Target, the protein 13461_t:CDS:1 from the fungus Funneliformis: MARRQDIQYILTNIDIDAVQNLPFNNDAQSVAAFARNRRIQRIITGRSLMERNVKREVTRILRSQNRYLTSIITLRLWRNCPNLRRQEFIRLAHAANSINRAMLPPRTMGFGNLMVSINIPQETRTEFESNLFHGVEF
Starting binder, an 88-residue minibinder: SEEEEKANLELLENLSFKEQLRLIVMAIKDNDAKMLLLVISYIAEKEDGEIREFFEKVRKKLKSKKTDKEIIAVGREAMKEFYKKFLQ

Modelled complex:
């Protein structure tokens, strides 16, 4: 690594419009199909869709990949994303999950068992906990 | 690798405590025992008070285990305890 990875350097050089772009032209069928083809068995979240955009940008800026750095940059950019745009990502994710859930056998619809490794009840979550543990259910 | 560990330590220096907890959760999910131990050790060294005491205890438990699977299991239970005690 020729230079120190610097979160501020990445945030300064990142293209915010690229990050906030809804993937696959906001087409839930395409998002759902992409997740199935990538062997993704976890719930798709709005933030995870933005993370795909962030990964491309971080890779472009640094010419390398670091999944932990990408996750942190995504978290910071997600928090600062306008609420209307966040809701668009969330709605796209929900639509894609509904498509994929309709294809699953009933037993796999018991997501609680798939997510017990860090089992935080959703109704007891604060805003802090929701931002921290949102990706765990992935 | 030593270069990857150095890069991850530099990352941790630039993260808030909440972001460091995010990395712990991510390492557990990904079964990355090396990263899990790295972040917990960092928190145990840099924090004070109840947070330091908690993570020093966790670090000791993690270091007593011989397999990655055991290390991840300890980390998972530790984060459940952390949530219960500090985040409710």
């Amino acid at each position: 690594m020729a230079r120190r990875q610097d979160i501020q350097y990445i945030l300064t050089n990142i293209d915010i419009d690229a990050v906030q772009n809804l993937p696959f032209n906001n087409d839930a069928q395409s998002v759902a199909a992409f997740a199935r083809n990538r062997r993704i068995q976890r719930i798709i979240t709005g933030r995870s869709l933005m993370e795909r955009n962030v990964k491309r940008e971080v890779t472009r800026i640094l010419r390398s990949q670091n999944r932990y750095l990408t996750s942190i940059i995504t978290l910071r950019l997600w928090r600062n994303c306008p609420n209307l745009r966040r809701q668009e990502f969330i709605r796209l994710a929900h639509a894609a999950n509904s498509i994929n859930r309709a294809m699953l056998p009933p037993r796999t619809m018991g997501f609680g068992n798939l997510m017990v490794s860090i089992n935080i009840p959703q109704e007891t979550r604060t805003e802090f906990e929701s931002n921290l543990f949102h990706g765990v259910e992935f | 690798s030593e270069e990857e560990e150095k890069a991850n330590l530099e990352l941790l220096e630039n993260l808030s405590f909440k972001e460091q907890l995010r990395l712990i959760v991510m390492a557990i999910k990904d079964n990355d025992a090396k990263m899990l131990l790295l972040v917990i050790s960092y928190i145990a060294e840099k924090e004070d008070g109840e947070i330091r005491e908690f993570f020093e205890k966790v670090r000791k438990k993690l270091k007593s285990k011989k397999t990655d699977k055991e290390i991840i299991a300890v980390g998972r239970e530790a984060m459940k305890e952390f949530y219960k005690k500090f985040l409710q």

The site on the target mixes greasy and charged surface. Ile7, Leu69, Ile72, Leu75, Phe128, Leu132 and Phe133 offer hydrophobic patches, while Arg42, Arg47, Arg67 and Arg76 bring positive charge. The starting binder meets it mostly with helices 1 and 2. Binder Leu11, Leu15, Leu23 and Val25 cover greasy patches, Glu19 and Asp30 pair with arginines, and Met35 on helix 3 rests against Tyr68.

Every structure and effect described here is a structural model's prediction: plausible, but not tested by experiment. Each step changes the current lead, and its mutations are kept only if the predicted result improves.

## Step 1: positions 23 and 35

Q: Leu23→Val trims a side chain on binder helix 2, and Met35→Tyr puts an aromatic ring on helix 3. How does the pair fare?

A: Predicted affinity falls sharply, and the lead stays as it was. Leu23 packs on the target's Tyr68 and Ile72, and Met35 also packs on Tyr68; with both changed, the model can't settle on a way to dock the binder. Valine's smaller side chain may fill the patch less well, but the two mutations aren't separated.

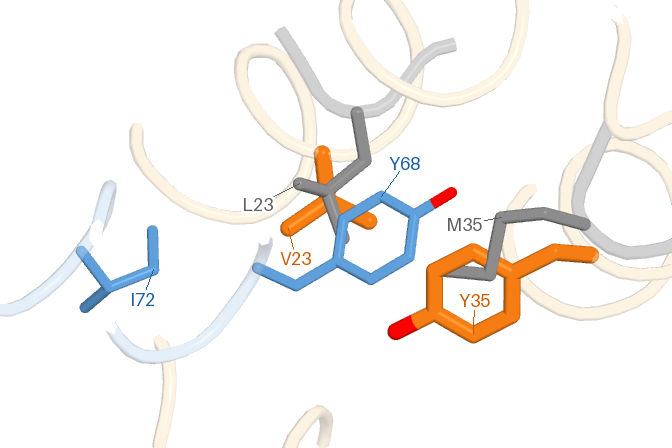
Leu23→Val and Met35→Tyr near target Tyr68 and Ile72, with old side chains gray, new ones orange and target residues blue. Each close-up shows one of several predicted models, with close polar atoms joined by dashes; some don't hold up in repeat predictions, and the text doesn't count them.

## Step 2: positions 11 and 87

Q: What if Leu11→Trp enlarges a helix 1 side chain while Leu87→Ile reshapes one on helix 5?

A: The modelled interaction gets far weaker, so neither mutation is kept. Leu11 sits on target Ile7 and Leu69, whereas Leu87 has no steady contact to lose. Tryptophan's bulk may be too much for the space leucine fills, though the contacts can't prove it.

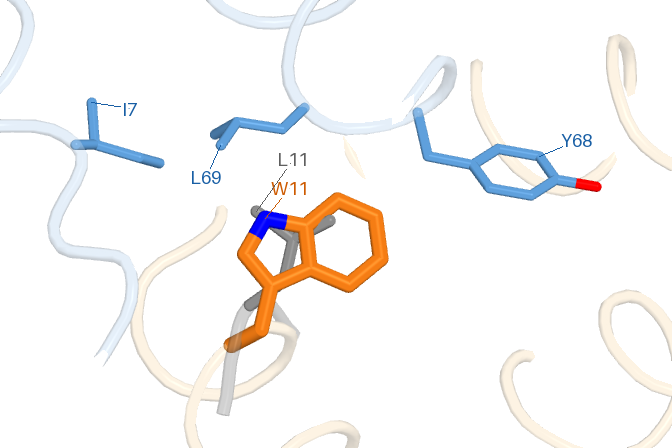
Leu11→Trp laid onto the earlier design's pose, with target Ile7, Tyr68 and Leu69.

## Step 3: positions 8, 76 and 88

Q: Asn8→Pro falls within helix 1, Arg76→Gln on helix 5 and Gln88→Glu at the chain's end. What do the three do together?

A: They cost a great deal: predicted affinity drops steeply and the lead is unchanged. Before the change, Asn8 only grazes target Asn66, and the other two touch nothing steadily, so lost contacts explain little. Proline tends to disrupt helices, which makes it the likeliest suspect.

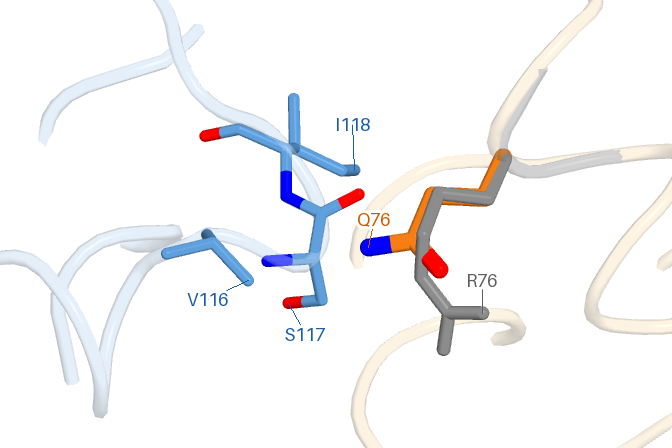
Arg76→Gln laid onto the earlier design's pose, with target Val116, Ser117 and Ile118.

## Step 4: positions 25 and 35

Q: Val25→Ile adds a little bulk on helix 2, and Met35→Leu swaps one greasy side chain for another on helix 3. Is this gentle pair tolerated?

A: No, the modelled interaction becomes much weaker, and the lead stands. Val25 packs on the target's Phe133 and Met35 on Tyr68, yet the variant has no dependable docked arrangement. Both replacements remain hydrophobic, so a poorer fit in shape is a possible reason, with no way to say at which position.

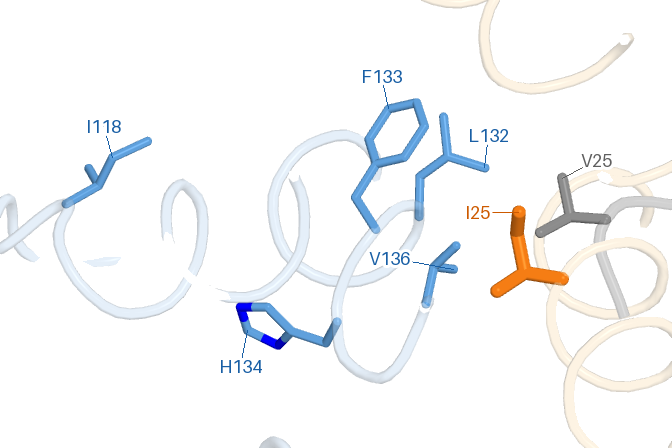
Val25→Ile with target Ile118, Leu132, Phe133, His134 and Val136.

## Step 5: positions 10 and 76

Q: Glu10→Met replaces a charge with a greasy side chain on helix 1, alongside Arg76→Gln on helix 5. Which way does the prediction move?

A: Hardly at all; predicted affinity is about level, and the lead is kept. Neither original residue has a steady contact. Met10 now packs on target Arg3, Gln76 lightly touches Arg125, and the binder shifts in its pose. These small gains apparently don't add up to a benefit.

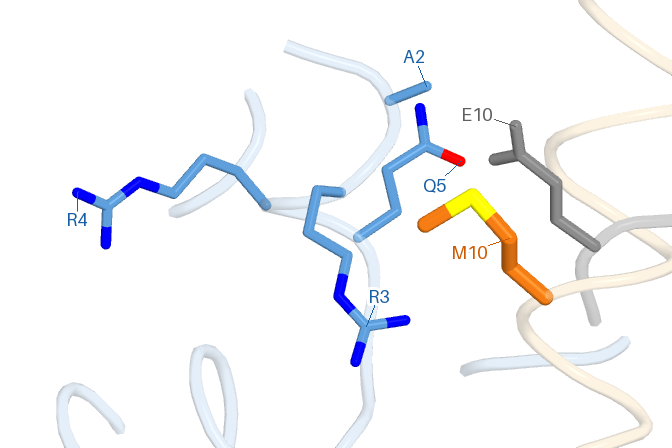
Glu10→Met with target Ala2, Arg3, Arg4 and Gln5.

## Step 6: positions 15 and 19

Q: Leu15→Phe enlarges a side chain in the loop after helix 1, and Glu19→Lys reverses a charge on helix 2. What follows?

A: A large predicted loss, and the lead doesn't change. Leu15 packs on target Ile72; Glu19 packs there too and forms a salt bridge with Arg76. A lysine would put positive charge near that arginine, probably repelling it, although the phenylalanine may share the blame.

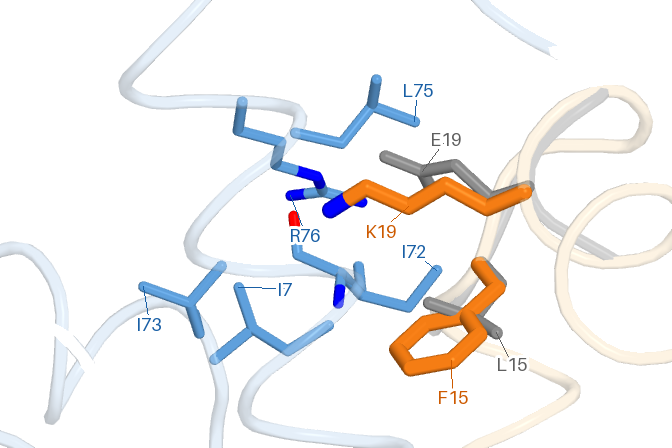
Leu15→Phe and Glu19→Lys laid onto the earlier design's pose, with target Ile7, Ile72, Ile73, Leu75 and Arg76.

## Step 7: position 15

Q: Now Leu15→Tyr is made alone. Can the loop position take a larger ring with a hydroxyl?

A: It can't, according to the model: predicted affinity falls by a wide margin, and leucine stays in the lead. The packing on target Ile72 is no longer reliably modelled. As this is a single mutation, the loss belongs to it, and tyrosine's greater size and polarity are the likely reason.

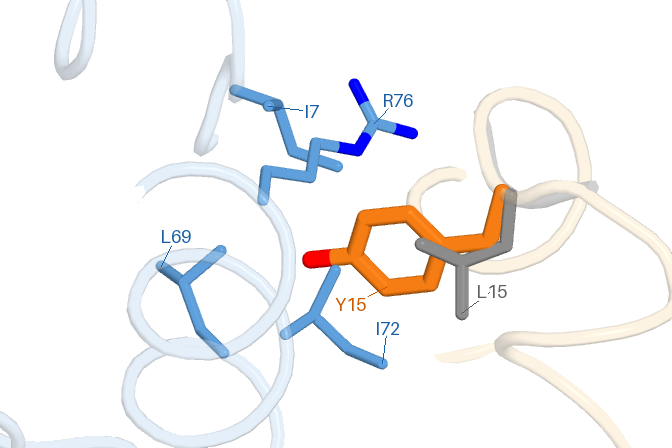
Leu15→Tyr laid onto the earlier design's pose, with target Ile7, Leu69, Ile72 and Arg76.

## Step 8: positions 11 and 22

Q: Leu11→Ala and Arg22→Gly both cut side chains back, one on helix 1 and one on helix 2. How much does the interface depend on them?

A: Heavily, as a pair: the modelled interaction gets far weaker and the lead remains. Leu11 covers target Ile7 and Leu69. Arg22 hydrogen-bonds to Ser71 but also sits near the like-charged Arg47. The small replacements probably leave too little side chain to hold the site.

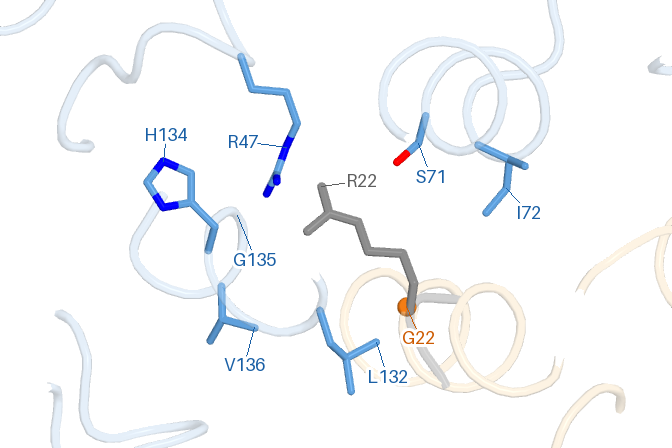
Arg22→Gly laid onto the earlier design's pose, with target Arg47, Ser71, Ile72, Leu132, His134, Gly135 and Val136.

## Step 9: positions 30 and 76

Q: Asp30→Asn keeps nearly the same size but removes a charge on helix 2; Arg76→Phe comes with it on helix 5. Does the binder hold on?

A: Predicted affinity plunges, and the lead is left alone. Asp30 packs on target Arg67 and forms a salt bridge with it, while binder Arg76 has no steady contact. Neutral asparagine can't make that salt bridge, a probable part of the loss, though Phe76 isn't ruled out.

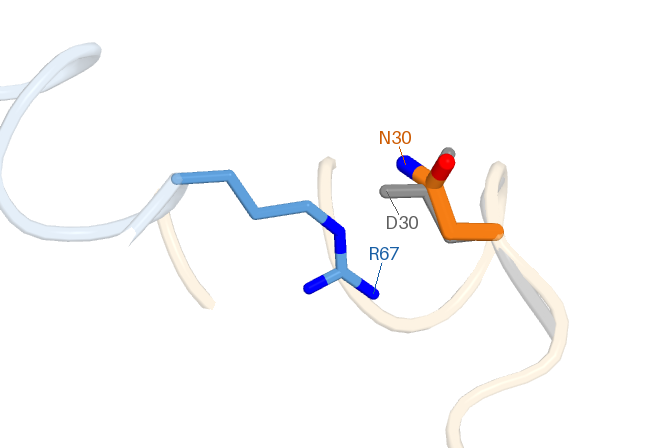
Asp30→Asn laid onto the earlier design's pose, with target Arg67.

## Step 10: positions 8, 18 and 25

Q: Three mutations add greasy surface: Asn8→Leu on helix 1, with Lys18→Met and Val25→Ile on helix 2. Does that help?

A: Far from it; the modelled interaction is much weaker, and none is carried forward. Asn8 only brushes target Asn66, Lys18 has no steady contact, and Val25 packs on Phe133. The contacts don't reveal which mutation does the harm, but Val25→Ile has now appeared in two poor combinations.

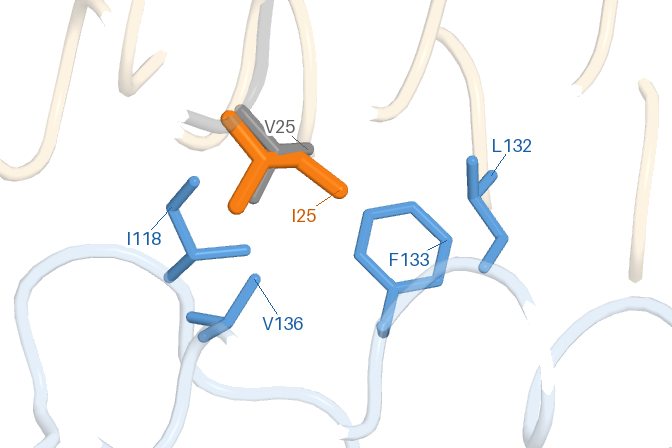
Val25→Ile laid onto the earlier design's pose, with target Ile118, Leu132, Phe133 and Val136.

## Step 11: position 28

Q: Ile28→Lys, made alone, swaps a greasy side chain on helix 2 for a charged one. What changes?

A: Very little: predicted affinity stays roughly where it was, and the lead keeps isoleucine. Ile28 has no steady contact with the target, and Lys28 only skims Val136. With so little contact on either side of the change, a small effect makes sense.

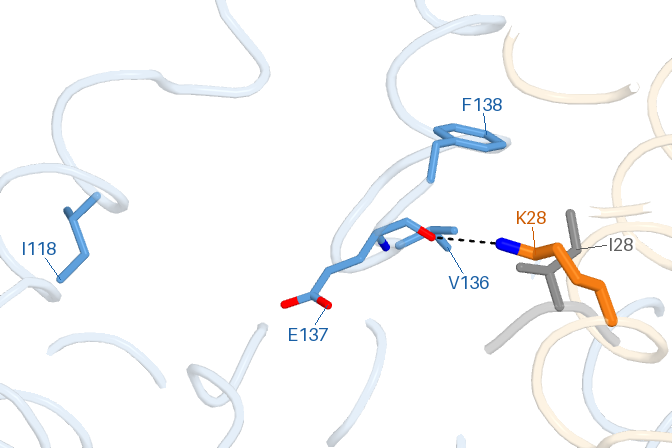
Ile28→Lys with target Ile118, Val136, Glu137 and Phe138.

## Step 12: position 7

Q: Ala7→Glu, also alone, places a longer, charged side chain on helix 1. Where does this take the prediction?

A: Upward: predicted affinity rises, and Glu7 joins the current lead. Ala7 has no steady contact, but Glu7 packs on target Gln5, probably because it is long enough to reach. Elsewhere, Asn8 gains a hydrogen bond to Asn66, and Met79 packs on Phe138.

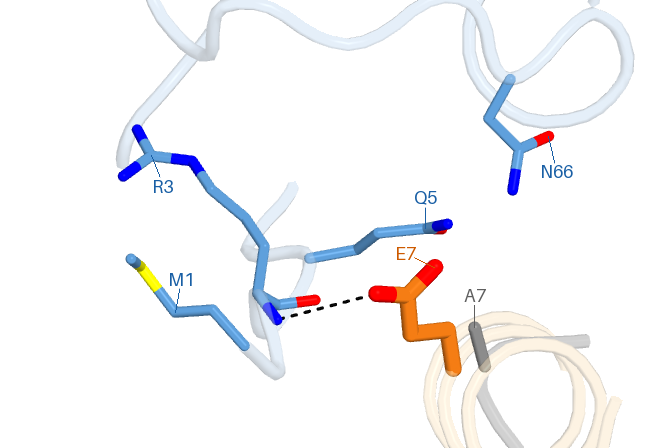
Ala7→Glu with target Met1, Arg3, Gln5 and Asn66.

## Step 13: positions 19, 22 and 29

Q: Glu19→Gln, Arg22→Gln and Lys29→Gln neutralize three charges along helix 2. Can polar side chains stand in?

A: Not here; the modelled interaction weakens greatly, and the lead keeps all three charges. Glu19 loses salt bridges with target Arg76 and Arg79. Arg22 and Lys29 lose side-chain hydrogen bonds to the backbone of His134 and Gly135. The pose shifts, and Leu11 lets go of Ile7. Glutamine has no charge for salt bridges, a likely contributor.

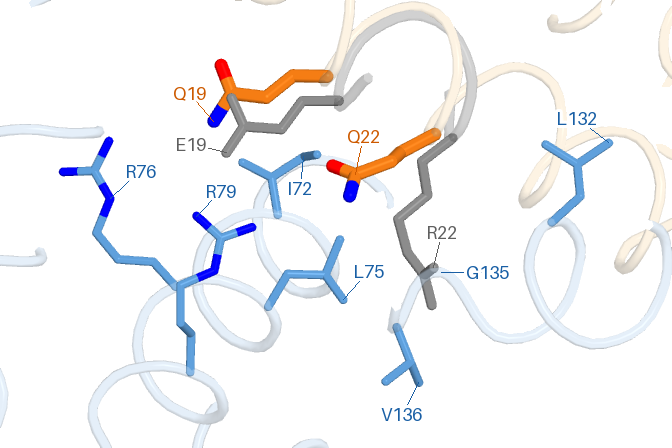
Glu19→Gln and Arg22→Gln with target Ile72, Leu75, Arg76, Arg79, Leu132, Gly135 and Val136.

## Step 14: positions 22 and 80

Q: Arg22→Tyr brings a ring to helix 2, and Lys80→Ile a greasy side chain to helix 5. What does the model make of them?

A: The modelled interaction gets stronger, and both enter the current lead. Arg22 packs on target Leu75 but lies near like-charged Arg47; Tyr22 packs on Ser71, Leu75, Phe133 and Phe138. Ile80 finds Phe128, where Lys80 had no steady contact. Greasy surface meeting greasy surface probably outweighs some contacts lost by Val25 and Met26, but the credit can't be divided.

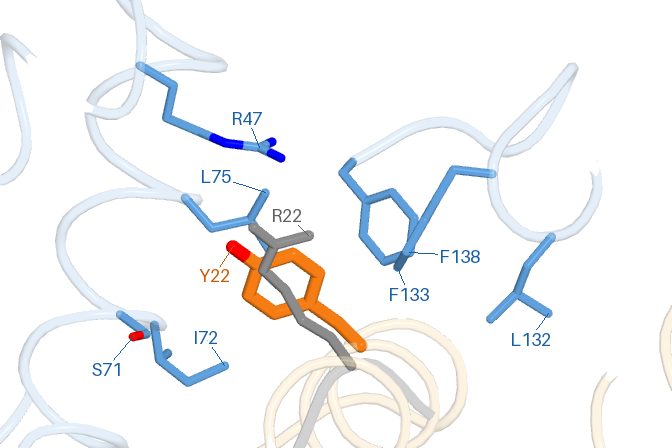
Arg22→Tyr with target Arg47, Ser71, Ile72, Leu75, Leu132, Phe133 and Phe138.

## Step 15: positions 22, 29 and 35

Q: Tyr22→Phe removes a hydroxyl, Lys29→Asn shortens a charged side chain, and Met35→Phe adds a ring. What is the net effect?

A: Next to none, so the lead holds. Phe22 keeps target Ser71 and Leu75 and adds Arg47, but loses Phe133 and Phe138. Asn29 gives up packing on Glu129, while Phe35 still packs on Tyr68. Gains and losses may simply balance.

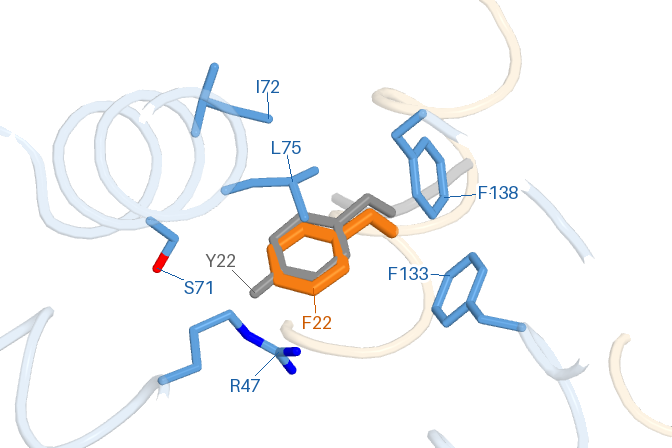
Tyr22→Phe with target Arg47, Ser71, Ile72, Leu75, Phe133 and Phe138.

## Step 16: positions 15, 23 and 83

Q: Leu15→Tyr returns, joined by Leu23→Phe on helix 2 and Tyr83→Glu on helix 5. How does the improved lead cope?

A: Badly: predicted affinity collapses, and all three are dropped. Leu15 packs on target Ile72, Leu23 on Tyr68 and Ile72, and Tyr83 on Asn131 and Leu132. Since Leu15→Tyr alone is costly in step 7, its size and polarity may be enough to explain this, whatever the others add.

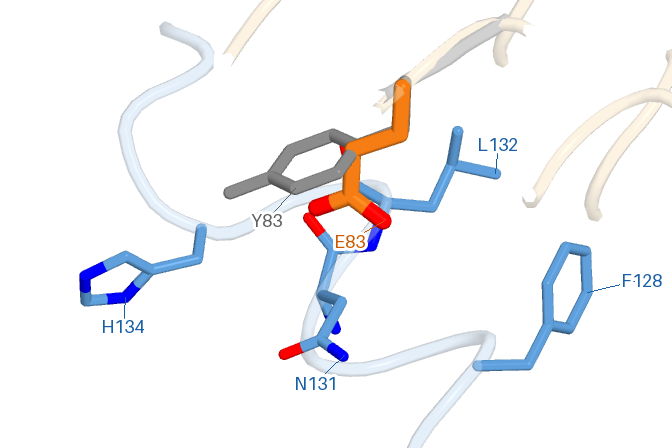
Tyr83→Glu laid onto the earlier design's pose, with target Phe128, Asn131, Leu132 and His134.

## Step 17: positions 15, 18 and 19

Q: Leu15→Met, Lys18→Tyr and Glu19→Ile alter the loop and the start of helix 2. Does a more flexible greasy side chain suit position 15 here?

A: The combination doesn't work: the modelled interaction is far weaker, and the lead is unaltered. Leu15 and Glu19 pack on target Ile72, Lys18 packs on Phe138, and Glu19 has its salt bridge with Arg76. Uncharged isoleucine can't form that bridge, a probable cost, but methionine isn't tested separately.

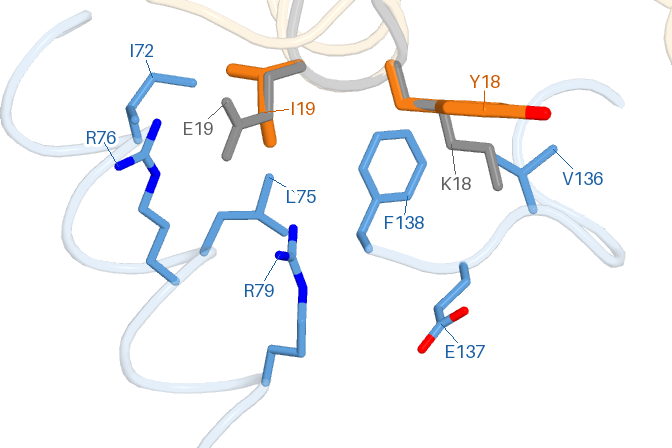
Lys18→Tyr and Glu19→Ile laid onto the earlier design's pose, with target Ile72, Leu75, Arg76, Arg79, Val136, Glu137 and Phe138.

## Step 18: positions 22, 25 and 29

Q: Tyr22→Glu, Val25→Gly and Lys29→Glu rework helix 2, adding two negative charges and removing a side chain. What is the result?

A: Close to a draw in predicted affinity, so the lead stays. Glu22 keeps target Leu75 and Phe133 but loses Ser71 and Phe138, and Gly25 barely reaches Leu132. Glu29 gains a salt bridge with Arg47, though it lies near like-charged Glu129. The new charge pairing may offset the lost packing.

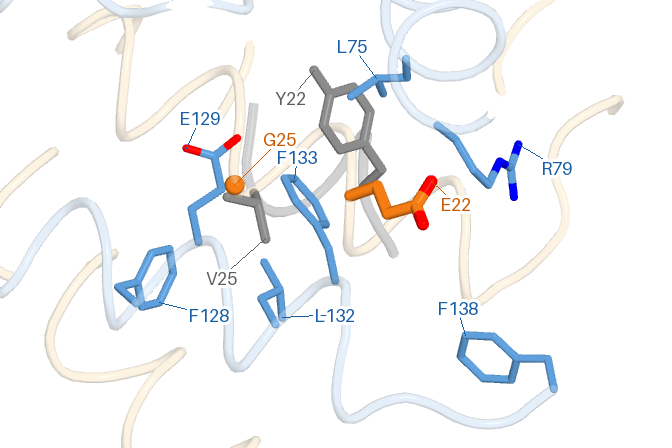
Tyr22→Glu and Val25→Gly with target Leu75, Arg79, Phe128, Glu129, Leu132, Phe133 and Phe138.

## Step 19: positions 14, 22 and 85

Q: Asn14→Gln lengthens a polar side chain on helix 1, Tyr22→Phe comes back, and Lys85→Arg keeps its charge on helix 5. What now?

A: Predicted affinity rises, and all three are adopted. Asn14's side chain hydrogen-bonds to the backbone of target Arg4; Gln14's does so to Gln5 and Ile7, and also packs on Ile7. Phe22 keeps Ser71, Leu75 and Phe138 but loses Phe133, and position 85 has no steady contact before or after. Glutamine's extra length may help, though the trio isn't separated.

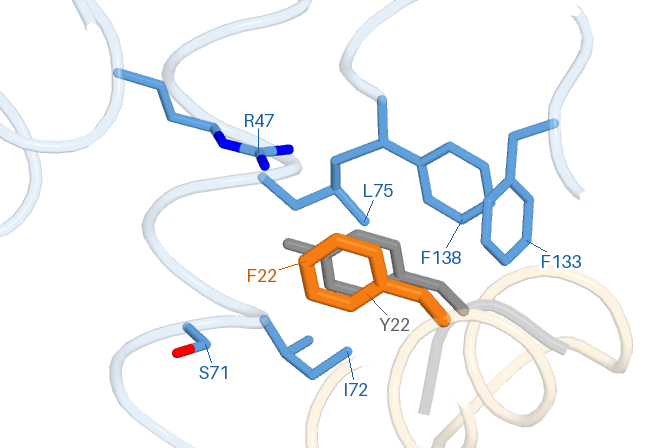
Tyr22→Phe with target Arg47, Ser71, Ile72, Leu75, Phe133 and Phe138.

## The overall best

The design from step 19 is the overall best, with a far stronger predicted interaction than the start. It carries Ala7→Glu, Asn14→Gln, Arg22→Phe, Lys80→Ile and Lys85→Arg.

Final binder: SEEEEKENLELLEQLSFKEQLFLIVMAIKDNDAKMLLLVISYIAEKEDGEIREFFEKVRKKLKSKKTDKEIIAVGREAMIEFYKRFLQ

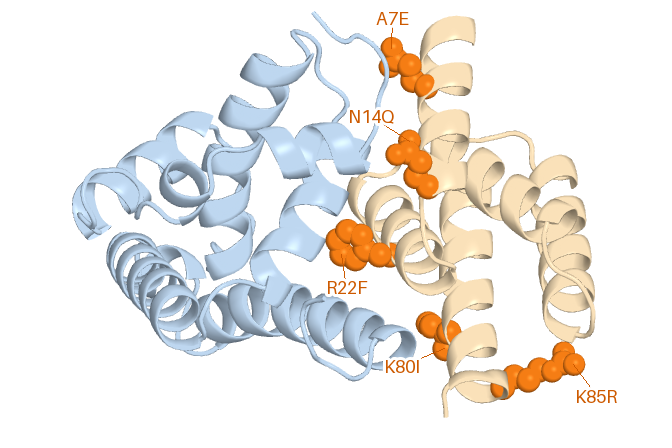
The whole final complex, with the target pale blue, the binder pale orange and side chains that differ from the start as orange spheres.

## What this target wants from a binder

The predictions favor a greasy core on helices 1 and 2. Leu11, Leu15 and Leu23 cover Ile7, Tyr68, Leu69 and Ile72, and no replacement tried there does well. Only Leu15→Tyr is tested alone, so the case is firmest against tyrosine at 15. Position 22 favors an aromatic side chain over Leu75 and Phe138, while position 80 appears to suit isoleucine against Phe128.

Around that core, the target's arginines call for negative charge. Glu19 pairs with Arg76, and Asp30 with Arg67 and, in the final design, Arg42. Every combination that removes either charge fares much worse, so keeping both is the cautious choice. At the edge, longer polar side chains look useful: Glu7 improves the prediction on its own, and Gln14 arrives in a favorable group.

Proline at 8 is best avoided, as is isoleucine at 25, though both rest on combined mutations. Position 35 sits on Tyr68 and seems to accept methionine or phenylalanine; leucine and tyrosine appear only in poor pairs. Position 28 matters little when changed to lysine.